# Substitutions in a nanobody against an HxlR-type helix-turn-helix protein

A site that mixes charged and hydrophobic side chains poses a double problem: a binder must cover the greasy surface without stranding charges away from water. The target here, an HTH hxlR-type domain-containing protein from Bacillota, presented such a site, with arginines and lysines beside methionines and aromatic rings. All structures and binding outcomes described here were computed, not measured.

Target sequence: MQQTEETELFVECPVASVQKVVRGKWSMVILSFLRHKTLRFGALSRKMPMVTQANLTKELRMLESYGLIHREVYPQVPPKVEYSLTEMGHKFMPVLDALETFASTYESENEKVVNP

Starting nanobody, numbered sequentially along the chain: QVQLQESGGGLVQPGSSLRLSCAASGFTFSEYDMHWVRQAPGKGPEWVSSILVLFGLTFYATSVKGRFSISRDNPSKTLYLQMNSLRPEDSAVYYCAADNPYDDDEEPEGYTYRGQGTQVTVSS

Modelled complex:
């Protein structure tokens, strides 16, 4: 009974569930690149050259598994693979906007406190 | 006609500074992500730094972070690379590159436009 309730509490904590979606180091940046554009892996890689191909693949796979991005494979030689936001991914954009606004305020206020 | 022309290279001693410029024409400069790539003799291209349209985000290769600073001036269509504390291993031909906002290329060197390069040589 106690074990079941603790498990249900963690499962029913929506903040914890959503937090995992944005925990990836590059997840929100990738979503920002895809906001208005469909991009191929090479284009994403060139935007983030410091990110290894393996790590970029992992981040993309994770975002796809959470239903935020769509991976489309076109049957041609060589295969063309594109990434785009899903409907849910588009619904995440206002959250990104709010976070971007807060980040600007936080940096400005934190700089004033640190450098009076 | 699209052109990217790098300048500002030269022969300098270790610890010196140089400022590279890349003058762009023939495309809407402000809409393109811009990059610096370098190539030493007998080696493949090495990415150095990027400045993106998205928020002006800047990124640096680990080997140059803290020493190099990328910037752009959209009105003058010019990309810059300020290189401080230069080391012999920074010796290379430096190229600027532009990447189109609707990229359809998967190649590692799939930049839309590239310049001719400017030589930087760091030796005592």

Each mutant was compared with the template, the best design up to that point.

## D33E and F55H

The binder's D33, in CDR1, formed a salt bridge with target K47, while F55, in CDR2, rested against target E100. Bearing D33E and F55H, the binder was predicted to bind far less strongly. No reliable pose emerged, and the longer acid and more polar ring could not be judged separately.

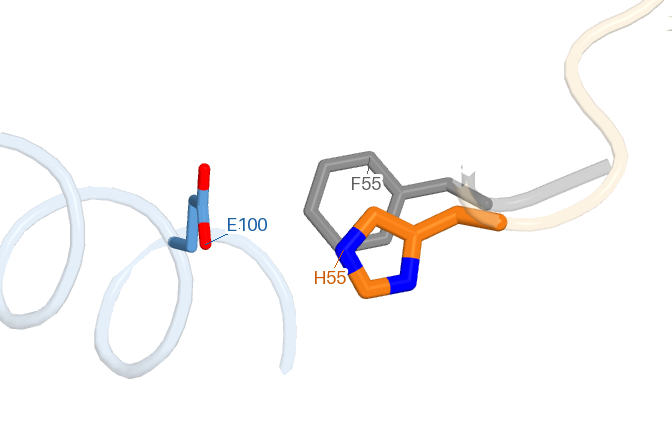
F55H overlaid on the template's pose near target E100, with the old side chain gray, the new one orange and target residues blue. Here and below, any dashes link polar atoms that lie close in one sampled model; the discussion ignores those that don't recur across predictions.

## E107Q and P108D

In CDR3, E107 made a backbone hydrogen bond to target R46, which P108 only grazed. The E107Q/P108D mutant's predicted affinity was roughly maintained, and the template stayed. D108 bonded to the target's R40 and G42 backbone, but binder E106 lost those same interactions, suggesting that one carboxylate simply replaced another.

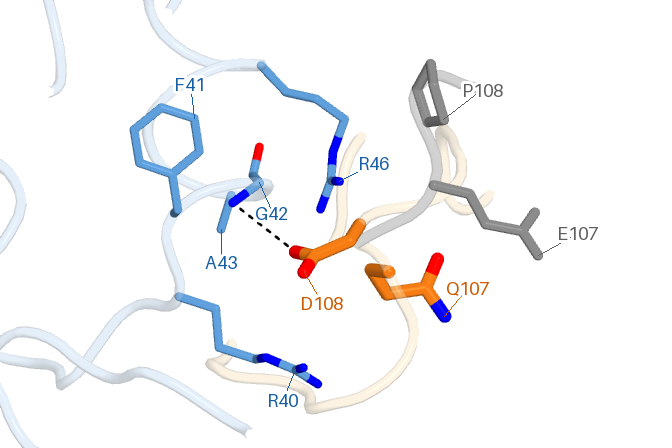
E107Q and P108D near target R40, G42 and R46, with the template overlaid on the new pose.

## F55N and Y111Q

Binder F55 lay against target E100, and Y111, in CDR3, against target R46. The modelled effect of F55N and Y111Q on binding was severely detrimental. The binder could not be placed with confidence, perhaps because small amides offer less packing surface than rings.

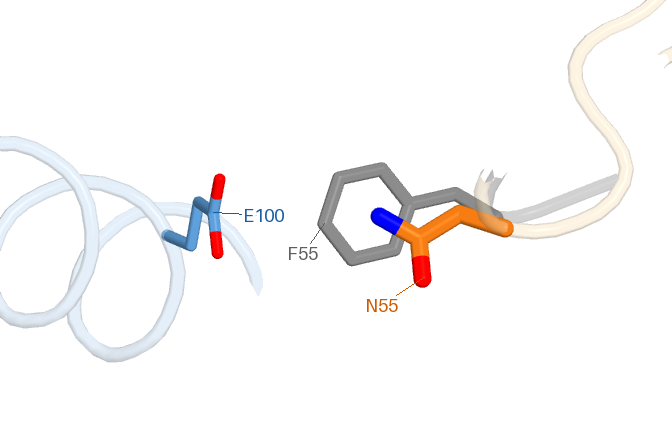
F55N overlaid on the template's pose beside target E100.

## L57F and F59N

In CDR2, L57 had no lasting contact, whereas F59 packed against target W26 and M50. With L57F and F59N, the binder was expected to bind much less strongly. Its pose was uncertain, but asparagine was plausibly a poor partner for those hydrophobic residues.

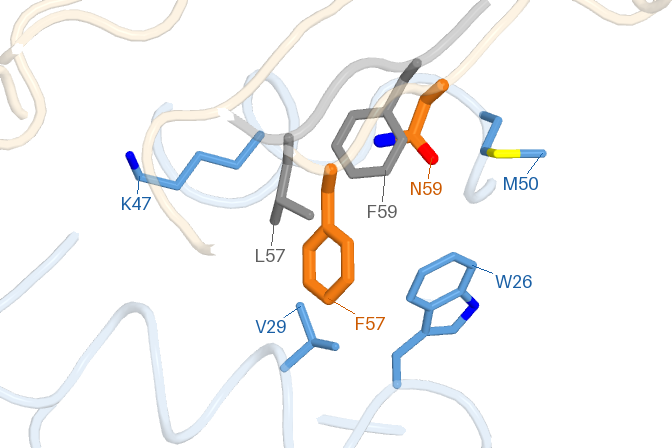
L57F and F59N with target W26, V29, K47 and M50.

## L52G and D105L

L52, in CDR2, touched target F33 and K47, and D105, in CDR3, made a backbone hydrogen bond to target R46. The L52G/D105L mutant's computed affinity decreased sharply. No dependable complex formed; glycine may have left a gap or loosened CDR2, although D105L could also have contributed.

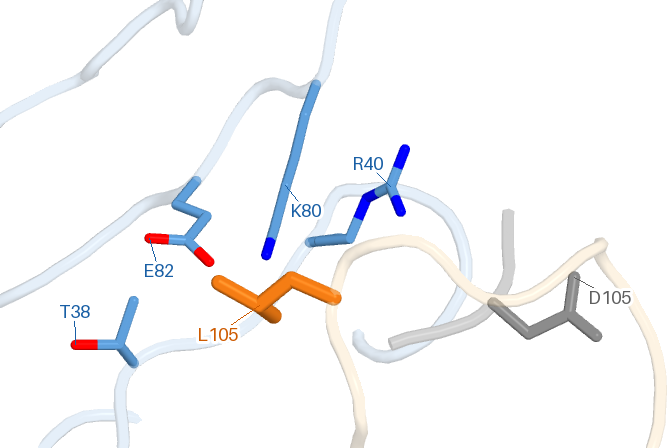
D105L overlaid on the template's pose near target T38, R40, K80 and E82.

## L52D and D104W

Binder L52 leaned on target F33 and K47, while D104, in CDR3, only brushed target R40. The predicted effect of L52D and D104W was strongly detrimental. The pose was unresolved. Burying a carboxylate in leucine's place would be costly, though tryptophan's bulk was another possible cause.

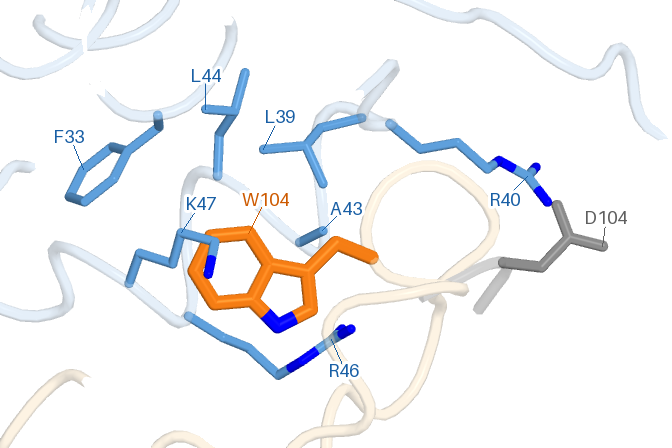
D104W overlaid on the template's pose near target residues including R40, A43 and R46.

## T58R and F59N

T58, in CDR2, made no persistent contact, while neighbouring F59 covered target W26 and M50. Bearing T58R and F59N, the binder was predicted to bind far more weakly, with no trustworthy pose. Two heavy losses now shared F59N, which implicated the missing ring without isolating it.

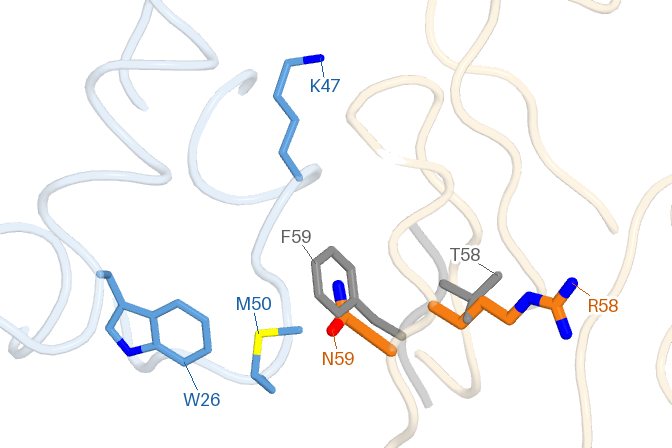
T58R and F59N with target W26, K47 and M50.

## D33Q and D105W

Binder D33 paired with target K47, and the binder's D105 backbone bonded to target R46. The D33Q/D105W mutant's modelled affinity was about the same, so the starting design remained the template.

Q33 touched target F33 and bonded to the target's K47 backbone, while W105 made little contact. In a shifted pose, binder L52 and L54 left target F33 for V29. The salt bridge thus seemed replaceable, perhaps offset by new packing.

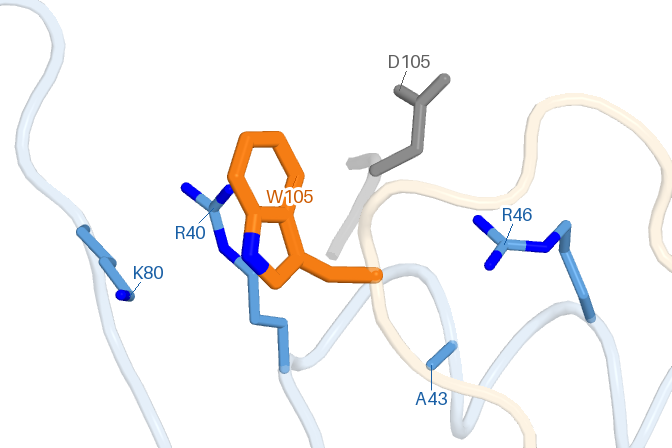
D105W with target R40, A43, R46 and K80.

## D104Y and E106P

Binder D104 skimmed target R40, whereas E106, also in CDR3, formed a salt bridge with it, packed against target R40 and F41, and bonded to the target's G42 backbone. The computed effect of D104Y and E106P was highly detrimental. No pose was convincing. Proline removes the carboxylate and restricts the backbone, either of which might have dislodged the loop.

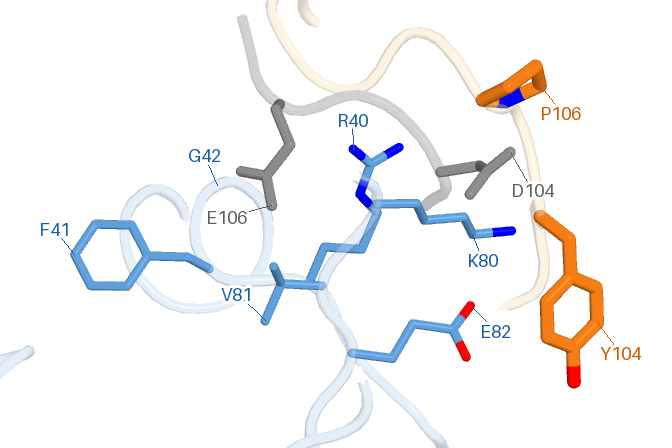
D104Y and E106P overlaid on the template's pose near target residues including R40, F41 and G42.

## D105S and E109F

In CDR3, D105 bonded to target R46 through its backbone, and E109 had no stable contact. Carrying D105S and E109F, the binder was predicted to bind more strongly, and it became the template. S105 kept the backbone bond, which needs no particular side chain, and F109 found no regular partner. The contacts did not explain the gain.

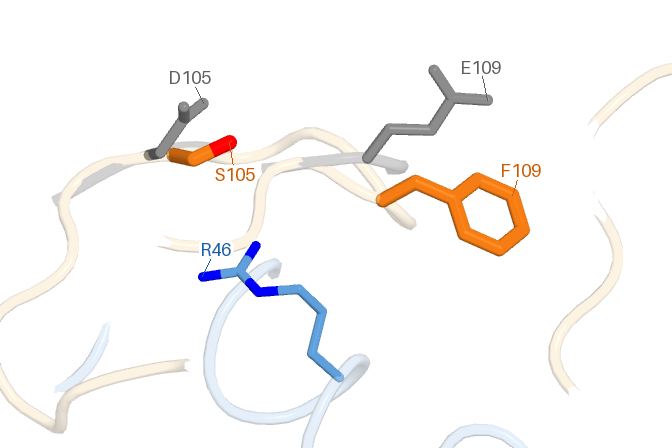
D105S and E109F with target R46.

## F55H and D104S

In the new template, F55 rested on target E100, and D104 made a backbone hydrogen bond to target R40. The F55H/D104S mutant's predicted affinity increased, and both substitutions were carried forward.

H55 kept the packing and added a hydrogen bond to target E100. S104 preserved the backbone bond, although binder D103 lost its salt bridge to target R46. The new bond may have helped, but F55H had fared badly alongside D33E, so any benefit apparently depended on context.

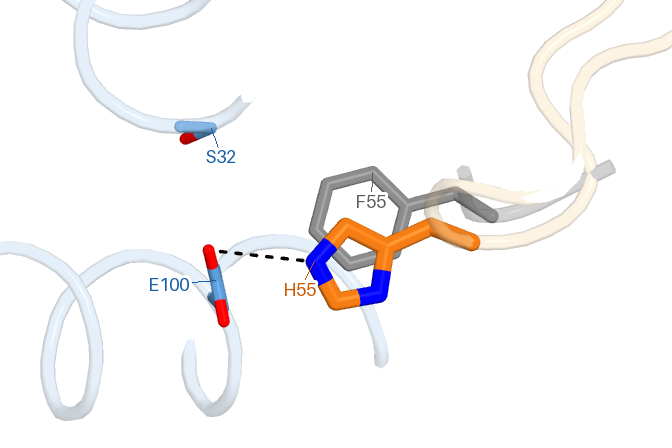
F55H with target S32 and E100.

## D99E and Y102R

In CDR3, D99 formed a salt bridge with target R46, and Y102 lay against target K37. The modelled effect of D99E and Y102R was detrimental. E99 bridged target R46 and K47, and R102 bonded to the target's H36 backbone. However, the pose shifted, binder D33 and L52 lost their contacts, and those losses may have outweighed the gains.

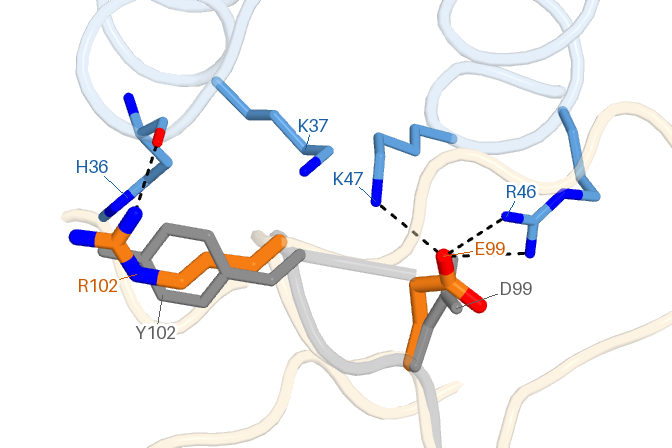
D99E and Y102R near target H36, K37, R46 and K47, with the template overlaid on the new pose.

## H55N and S104Y

Binder H55 both packed against and hydrogen-bonded to target E100, while S104 made a backbone bond to target R40. Bearing H55N and S104Y, the binder was expected to bind much less strongly. N55 retained only the hydrogen bond, and Y104 settled against target R40 as binder E106 lost its packing there. Losing the ring at 55, crowding at 104, or both could have been responsible.

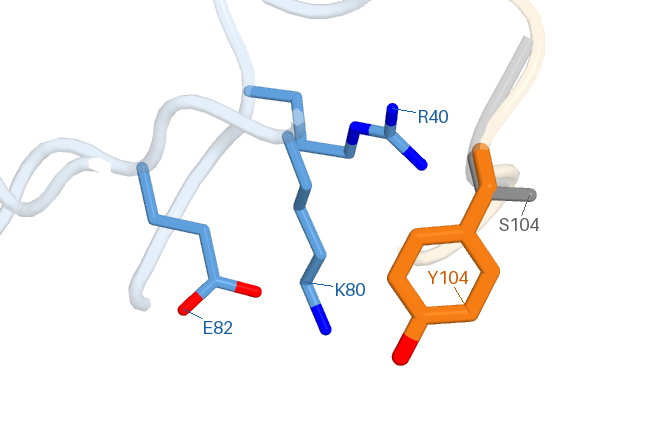
S104Y with target R40, K80 and E82.

## D33S and H55F

Binder D33 held its salt bridge to target K47, and H55 its hydrogen bond to target E100. The D33S/H55F mutant's computed affinity increased greatly, making it the template.

S33 scarcely touched the target, but the pose shifted. F55 now nestled among target M28, L99, E100 and A103, with a backbone bond to E100. Binder L52 and L54 left target F33 and gained V29 and M28, respectively, while binder H35 reached target P49. Since F55 had originally touched only target E100, releasing the salt bridge may have let CDR2 seat more fully, although neither substitution was tested alone.

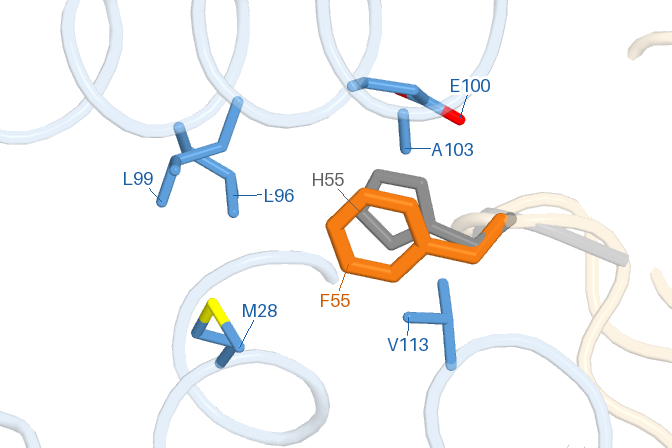
H55F near target residues including M28, L99, E100 and A103, with the previous template overlaid on the new pose.

## F59Y and D103W

Binder F59 covered target W26 and M50. D103, in CDR3, now made a salt bridge to target R46 and backbone bonds to target R46 and K47. The predicted effect of F59Y and D103W was severely detrimental. Y59 kept both partners, but W103 made only glancing contact and binder D99 lost its bridge to target R46, making tryptophan the likelier cause.

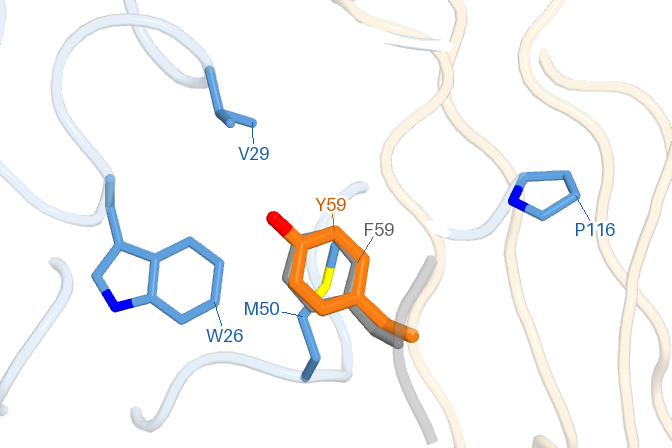
F59Y with target W26, V29, M50 and P116.

## F59N and D103S

The template's F59 again lay on target W26 and M50, and its D103 engaged target R46 and K47. With F59N and D103S, the binder was predicted to bind less strongly. N59 lost target W26, and S103 hydrogen-bonded to both basic residues without a salt bridge. Reduced packing and lost charge pairing were both plausible costs.

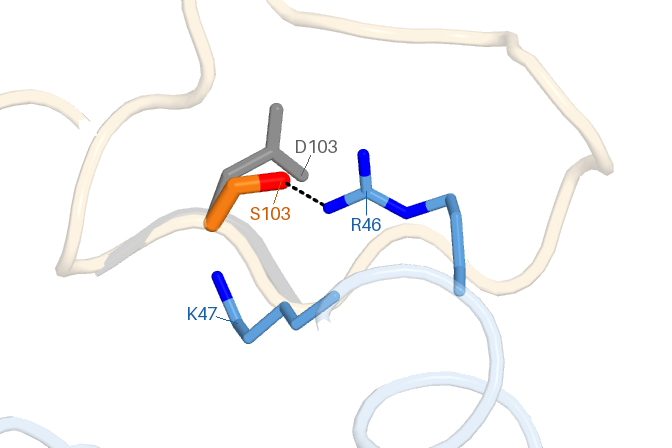
D103S with target R46 and K47.

## L52K and T58R

Binder L52 packed against target V29, while T58 had no consistent partner. The L52K/T58R mutant's modelled affinity decreased steeply, leaving no credible pose. Lysine probably suited the hydrophobic contact poorly, and the basic site may have repelled the added positive charges.

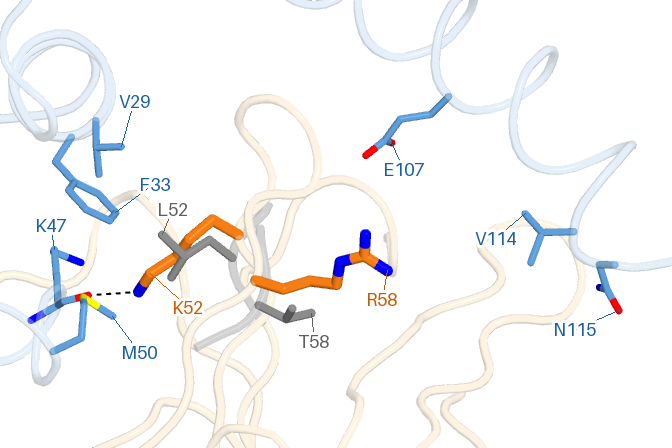
L52K and T58R near target residues including V29, F33, K47 and M50.

## Y102D and Y111D

Binder Y102 rested on target H36, while Y111 packed against target R46 and bonded to its backbone. The computed effect of Y102D and Y111D was strongly detrimental. D102 barely reached target H36 and K37, and D111 lost steady contact. Complementary charge apparently could not replace the reach and surface of the rings.

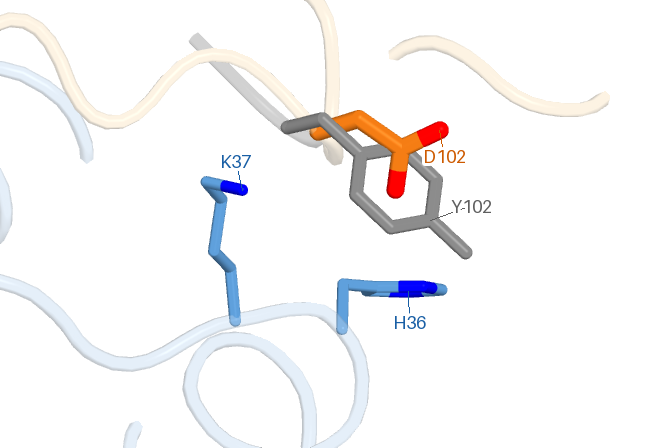
Y102D with target H36 and K37.

## The best design and what the target wants

The best design came from the D33S/H55F mutant and was predicted to bind far more strongly than the start, with a confidently modelled interface. It carried D33S, D104S, D105S and E109F, with position 55 back at phenylalanine.

Final sequence: QVQLQESGGGLVQPGSSLRLSCAASGFTFSEYSMHWVRQAPGKGPEWVSSILVLFGLTFYATSVKGRFSISRDNPSKTLYLQMNSLRPEDSAVYYCAADNPYDSSEEPFGYTYRGQGTQVTVSS

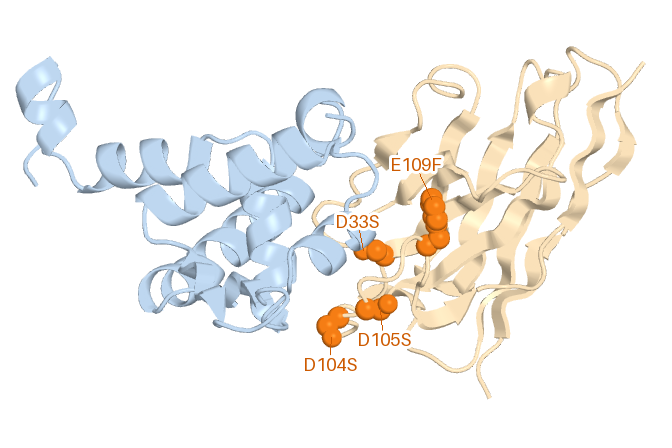
The final complex, with the target pale blue, the binder pale orange and side chains that differ from the start as orange spheres.

The predictions favored a hydrophobic CDR2: L52 and L54 around target V29, F55 among target M28, L99, E100 and A103, and F59 on target W26 and M50. Framework W47 covered target P49 and M50. A small, neutral residue at binder position 33, together with F55, accompanied the best pose.

Against the basic patch, they favored CDR3 acids at specific places, with D99 facing target R46 and K47, D103 facing target R46, and E106 facing target R40. Binder Y102 and Y111 supplied packing on target H36 and R46, and serine sufficed at binder positions 104 and 105.

The predictions disfavored mutants with glycine or a charge at 52, asparagine at 55 or 59, bulky rings at 103 or 104, proline at 106, or replacements for the tyrosines at 102 and 111. Because substitutions always came in pairs, each single-position preference remained an inference.